Target, a DinB family protein from Gemmatimonadota: MPQRTQKNDPYRAPNPATIERRSLAPQSGEFAEYYGRYVALVEPGDIVATLASQIIETVDFLRGIPAERTTAGYAPGKWSIRDVVLHIADAERIFMYRALRIGRGDSTPLASFDENAYTPLAGANARSMDGLLTELLAVRESTLELLSGLPVEAWDRRGIASEKPVSVRALAWITAGHEVHHRRIVRERYL

Starting binder, an 89-residue minibinder: RFDFRDLRLAFFAFLRFAVKNFSKEQWRKFSKSFPDDLDLNRSSSSSSSSSSSSSSSSLYDFFERFFEVFFNFLEENPDLLDKFKKYFQ

Predicted starting complex, target first:
């Protein structure tokens, strides 16, 4: 009779190979040079753990901002803080859409998006900060479910987004770094 | 020990509960209980947890720490504990 020893459930804990693949920063060639500024903001380590813990820092920072300061930009024509928060959620959805398709082996070239066209239409200032944070939490939960379910080989898969190559690993790192970047912009320019 | 999926689902459910039901001051007190977790660049890259790559991840330890802090905070705030029990039955 074959051994009945419990096999590792892919949803209980990732195997060591998967942790290794998602713990070292993506190399050049795994993302368009433009995204290097986001990748550089993320310390090496299990990116799924980073995304899980990082959201607490982001919520803590954003909830500490007085509500009356969240509806204006730091200069004419600049996004409000609420616009920035909703943009973080929008971008995460798009990066994870790309990670989904590429992680499934879909070789279809994927479109760019124009955040400056989106923001005036998004209505962020009509929403409370806690409401926007609730949306960001829902997006992050979806992200963690997707990434935690990826088989080990998916992390190295590459596709084309915005006419440039990108790997699934790079998209996860870009997502984390993009959030850090915008949190720094809010801290340094708006407060 | 709980299933990783159950830990993720509970983490976000409880975090959403905190965002909706903790006042800004209650949240600030709660979040100060995570000094190691809030220093992500240091604690997440710390070699102290790197040896767990074979069976347990820093993610699992993070969730356990989060739940410990979360429930300790509810026990110190009976109004929030009552709301929590009603919300989650």
């Amino acid at each position: 009779m074959p051994q009945r020893t419990q096999k590792n459930d892919p949803y209980r804990a990732p195997n060591p190979a998967t942790i290794e693949r998602r713990s070292l920063a993506p190399q050049s060639g795994e993302f368009a040079e433009y995204y290097g500024r986001y990748v550089a903001l993320v310390e090496p380590g299990d990116i799924v753990a980073t995304l899980a813990s990082q959201i607490i820092e982001t919520v803590d920072f954003l909830r500490g901002i007085p509500a009356e300061r969240t509806t204006a930009g730091y200069a004419p024509g600049k996004w409000s803080i609420r616009d920035v928060v909703l943009h973080i959620a929008d971008a995460e959805r798009i990066f994870m859409y790309r990670a989904l398709r590429i992680g499934r082996g879909d070789s279809t070239p994927l479109a760019s998006f124009d955040e400056n066209a989106y923001t005036p239409l998004a209505g962020a200032n009509a929403r409370s900060m806690d409401g926007l944070l609730t949306e960001l939490l829902a997006v992050r939960e979806s992200t963690l479910e997707l990434l935690s379910g990826l088989p080990v080989e998916a992390w190295d898969r590459r596709g084309i987004a915005s006419e440039k190559p990108v790997s699934v690993r790079a998209l996860a790192w870009i997502t984390a770094g993009h959030e850090v970047h915008h949190r720094r912009i809010v801290r340094e320019r708006y407060l | 020990r709980f299933d990783f999926r159950d830990l993720r689902l509970a983490f976000f459910a409880f975090l959403r509960f905190a965002v909706k039901n903790f006042s800004k001051e209650q949240w600030r007190k709660f979040s100060k209980s995570f000094p190691d977790d809030l220093d992500l660049n240091r604690s997440s890259s710390s070699s102290s947890s790197s040896s767990s790559s074979s069976s347990s991840s820093s993610l699992y330890d993070f969730f356990e720490r989060f739940f410990e802090v979360f429930f300790n905070f509810l026990e110190e705030n009976p109004d929030l504990l009552d709301k929590f029990k009603k919300y989650f039955q």

The site was mostly helical, with hydrophobic target residues (I55, I56, V59, L137, L144) beside charged ones (E57, D60, R63, E141, E145). The binder's first helix reached the stretch around L144, and all three of its helices met I56. Every structure and binding effect here was a computational prediction, not a measurement.

## Mutant 1: R5Q and R8N

With R5Q and R8N in helix 1, the binder was predicted to bind more tightly. R8 had formed a salt bridge with target E145 and a hydrogen bond with S148; N8 hydrogen-bonded to E145 and lay against L144. Position 5 only grazed the target either way. The binder shifted, and its F4 left target R12 and A13 for L144, E145 and S148. Shorter side chains may have made room for that ring, though neither substitution was tested alone. This mutant became the parent.

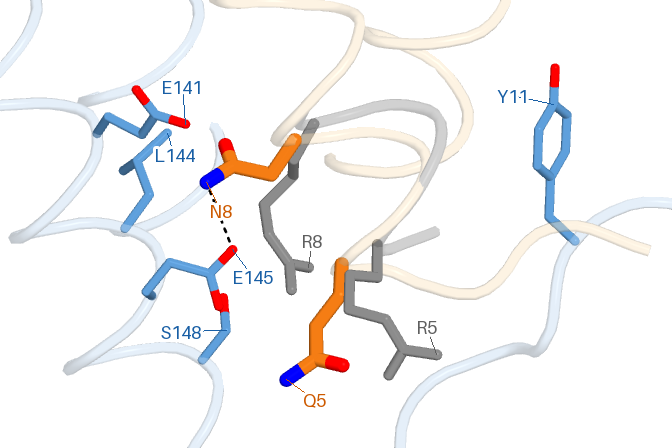
R8N and R5Q near target Y11, E141, L144, E145 and S148, with old side chains gray, new ones orange and target residues blue. These views use one predicted model apiece and draw its polar contacts as dashes; the text goes by what most predictions agree on, which may be fewer bonds.

## Mutant 2: S23A

S23A left predicted binding about the same. Serine and alanine at this loop position both just brushed target R63, so the hydroxyl apparently contributed little. The parent stayed.

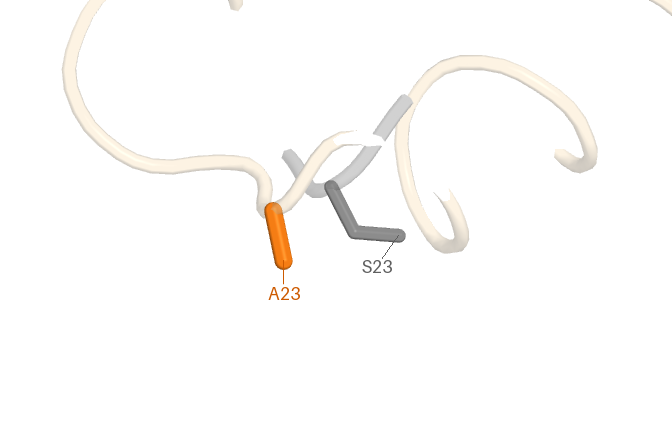
S23A, with no target residue close enough to draw.

## Mutant 3: W27Y

W27Y, in helix 2, was predicted to bind more tightly. The tryptophan had rested against target I56, V59 and D60. Tyrosine kept V59 and D60, reached R63 and hydrogen-bonded to the backbone of I56. The binder resettled, its L59 gaining a backbone hydrogen bond with target D46 and its S31 losing a bond to D60. A smaller ring with a hydroxyl probably suited this partly greasy, partly polar surface. Y27 was carried forward.

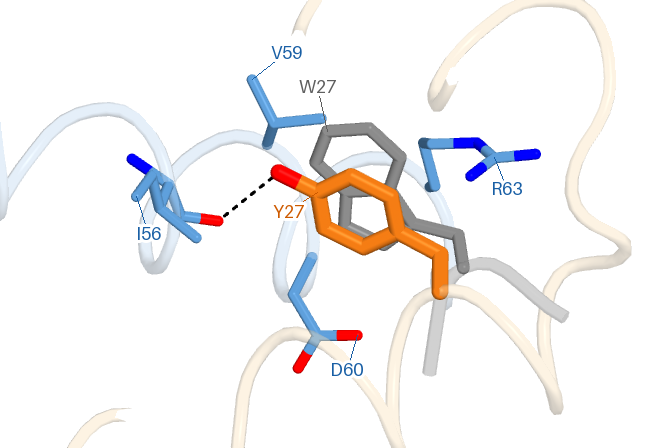
W27Y beside target I56, V59, D60 and R63.

## Mutant 4: F12M and L38E

Together, F12M and L38E made no clear difference to predicted binding. In helix 1, F12 had covered target R140, E141 and L144, whereas methionine touched L137 and E141. In helix 2, L38 had lacked a steady partner, and glutamate formed a salt bridge with target R187. The binder moved, however, losing its F4 contacts and bringing its D37 near the like-charged target E57. Gains and losses may have cancelled, and neither substitution was kept.

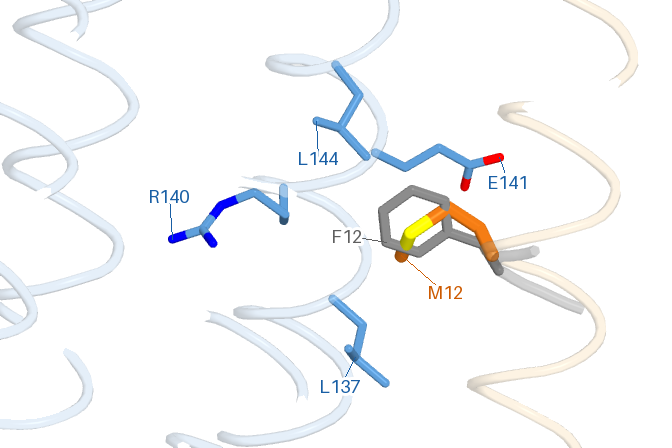
F12M among target L137, R140, E141 and L144.

## Mutant 5: L9R

The L9R mutant was predicted to bind much like the parent. This helix 1 position only skimmed target E141, and arginine formed no salt bridge despite the opposite charge. L9 remained.

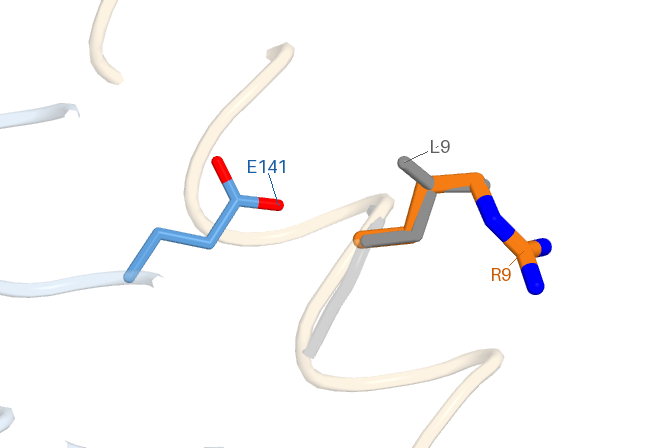
L9R near target E141.

## Mutant 6: R28S

Predicted binding held level with R28S. The helix 2 arginine had leaned on target D60 and formed a salt bridge with it, while serine hardly reached it. Exposed ion pairs often add little because water competes for both charges, which may have applied here. The parent was retained.

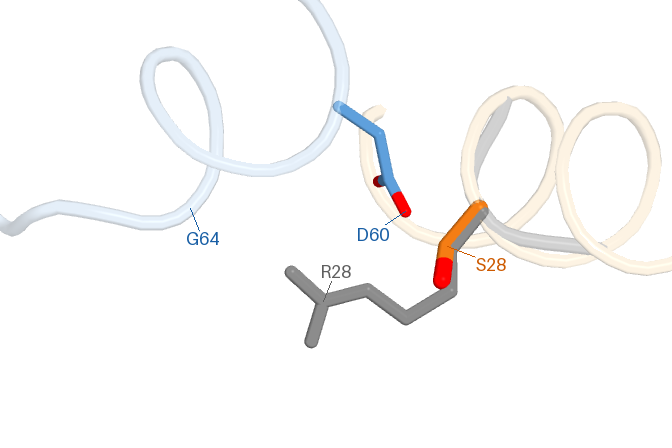
R28S near target D60 and G64.

## Mutant 7: P35R and L59I

The mutant combining P35R and L59I was predicted to bind more tightly. In helix 2, P35 had made no lasting contact, but arginine formed a salt bridge with target E57. In helix 3, isoleucine preserved leucine's contacts with target V48 and A49 and its backbone hydrogen bond with D46. The binder also repositioned, laying its F2 against target P10 and Y11, with a backbone-to-backbone hydrogen bond to P10. The new ion pair, the removal of a helix-straining proline or the branched isoleucine could each have helped. Both substitutions entered the parent.

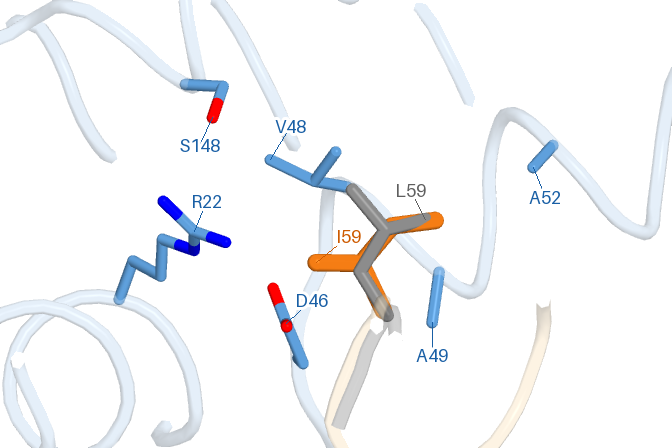
L59I among target R22, D46, V48, A49, A52 and S148.

## Mutant 8: S31A and S48R

S31A with S48R left the binding prediction essentially unmoved. In helix 2, alanine sat against target D60 as serine had, suggesting that either small residue fitted. Loop position 48 found no consistent partner before or after. Neither was adopted.

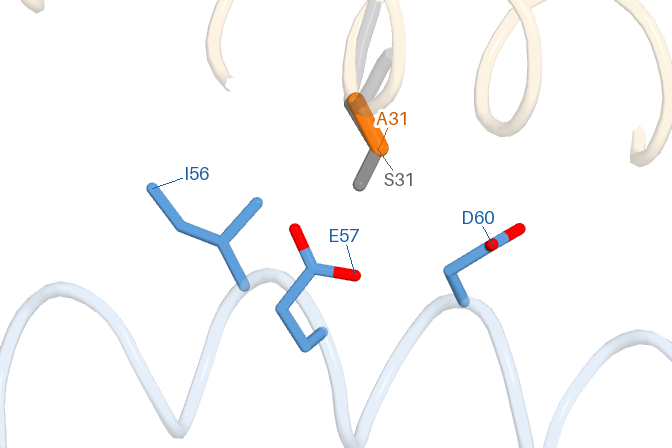
S31A beside target I56, E57 and D60.

## Mutant 9: R28S

On the newer parent, R28S was predicted to bind about as tightly as before. Here R28 had made both a salt bridge with target D60 and a hydrogen bond to its backbone. Serine hydrogen-bonded to D60, which apparently sufficed. The parent kept R28.

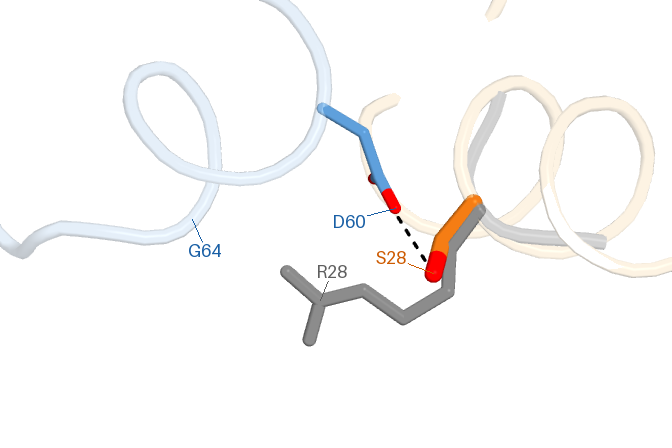
R28S next to target D60 and G64.

## Mutant 10: K24P and K29E

K24P and K29E produced no appreciable change in predicted binding. In helix 2, K24 had lain against target R63; proline scarcely met it, and binder Y27 lost that contact too. Position 29 stayed off the interface with either charge. Side-chain packing against R63 therefore looked dispensable, and the parent stood.

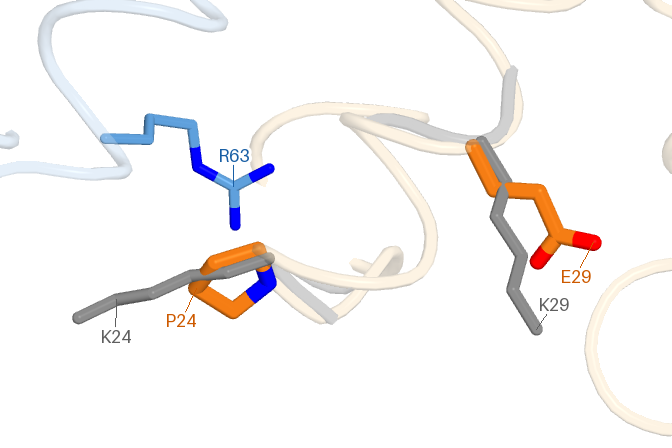
K24P and K29E, with target R63.

## Mutant 11: F12S and I59L

With F12S and I59L, the binder was predicted to bind more weakly. F12 had spanned target L137, R140, E141 and L144, but serine touched only E141. Leucine at 59 kept target V48 and A49 but lost the backbone hydrogen bond with D46, and binder F2 came away from target P10. Stripping a large hydrophobic side chain from position 12 was a plausible cause, consistent with the earlier tolerance of methionine. Position 59 may also have mattered, since the two were not separated. Both were discarded.

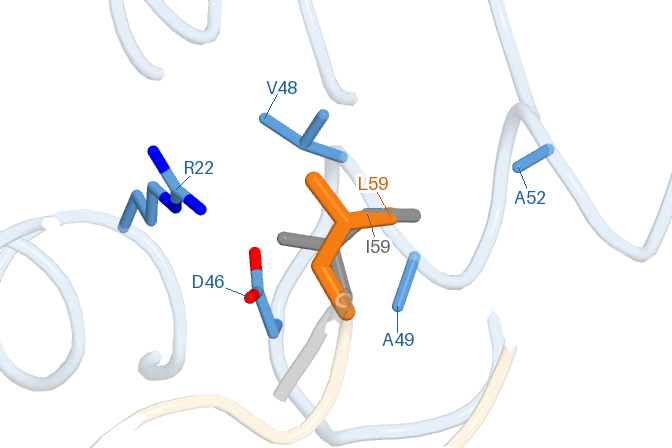
I59L among target R22, D46, V48, A49 and A52.

## Mutant 12: K24P and R28S

Pairing K24P with R28S gave predicted binding comparable to the parent's. Proline again loosened contact with target R63, and serine replaced the salt bridge to target D60 with a hydrogen bond. Even together, these long basic side chains seemed expendable. The parent was unchanged.

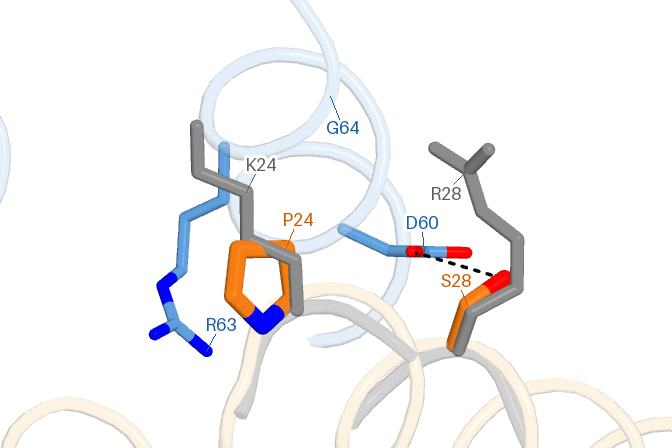
R28S and K24P near target D60, R63 and G64.

## Mutant 13: K24P and F62V

K24P plus F62V was predicted to bind neither more tightly nor more weakly. Proline drew back from target R63 as before. In helix 3, F62 had covered target A52, S53 and I56, while valine touched A49 and S53. Binder F34 gained contact with target S53, but binder F2 lost P10 and Y11. The contacts did not explain why these losses cost so little. Neither substitution was carried on.

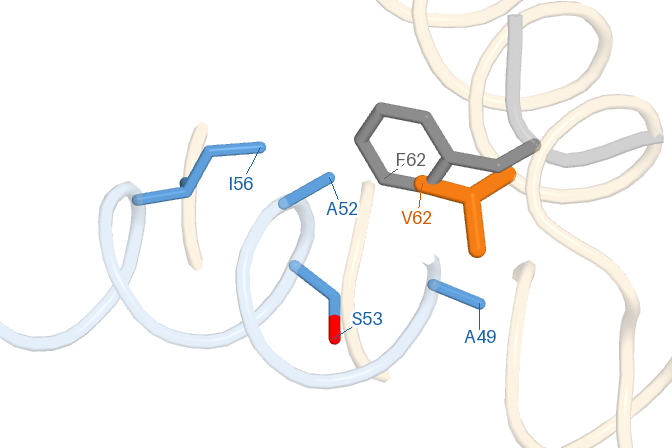
F62V beside target A49, A52, S53 and I56.

## Mutant 14: S57G

S57G had no evident effect on predicted binding. This loop residue only fringed target D46 and A49, with or without a side chain, so there was probably little to lose. S57 stayed.

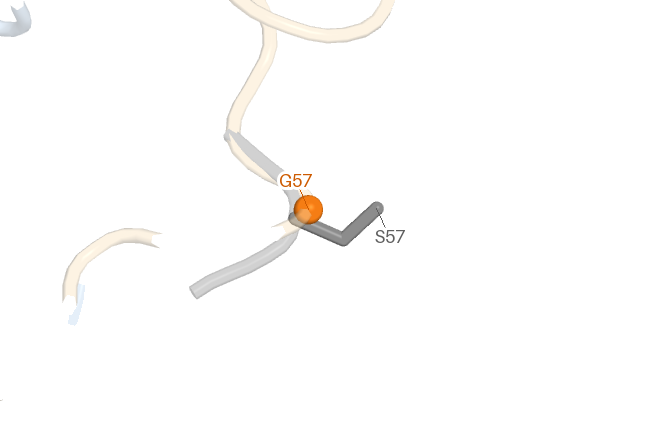
S57G, with no target residue near enough to show.

## Mutant 15: R28S and S43K

With R28S and S43K, predicted binding was similar to the parent's. S28 again traded the salt bridge with target D60 for a hydrogen bond. Position 43, in helix 2, had no stable target contact as serine or lysine. Neither was retained.

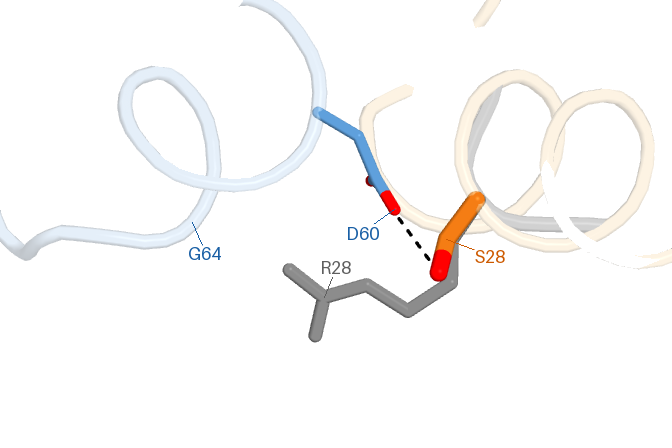
R28S alongside target D60 and G64.

## What the predictions favored

The best design was mutant 7, carrying R5Q, R8N, W27Y, P35R and L59I. It was predicted to bind far more tightly than the starting binder, with a confidently modelled interface.

Final binder: RFDFQDLNLAFFAFLRFAVKNFSKEQYRKFSKSFRDDLDLNRSSSSSSSSSSSSSSSSIYDFFERFFEVFFNFLEENPDLLDKFKKYFQ

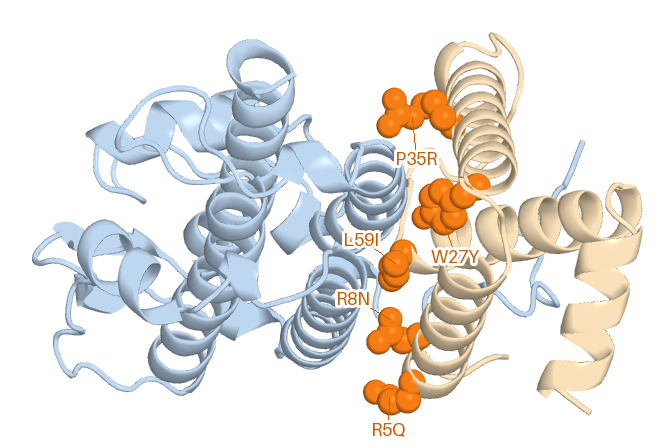
The whole final complex, with the target pale blue, the binder pale orange and side chains that differ from the start as orange spheres.

The predictions favored a hydrophobic core: binder F11, F34, F62 and F66 around target I56, F12 and L15 at target L137, and F4 at target L144. Most of these were never varied, so their roles were inferred from contacts. Position 12 seemed to need a large nonpolar side chain, while 62 tolerated valine.

The clearest single preference was tyrosine over tryptophan at binder 27, hydrogen-bonding to the backbone of target I56. Other favored residues came in pairs: neutral amides at 5 and 8 near target E145, and arginine at 35, facing target E57, with isoleucine at 59 against target V48 and A49.

The combination to avoid was serine at binder 12 with leucine at 59. Salt bridges were no guarantee of tighter predicted binding: the one from binder 28 was dispensable, and the one from 38 came with no net gain. Peripheral binder positions 9, 23, 24, 29, 43, 48 and 57 accepted the changes tried but offered no predicted benefit.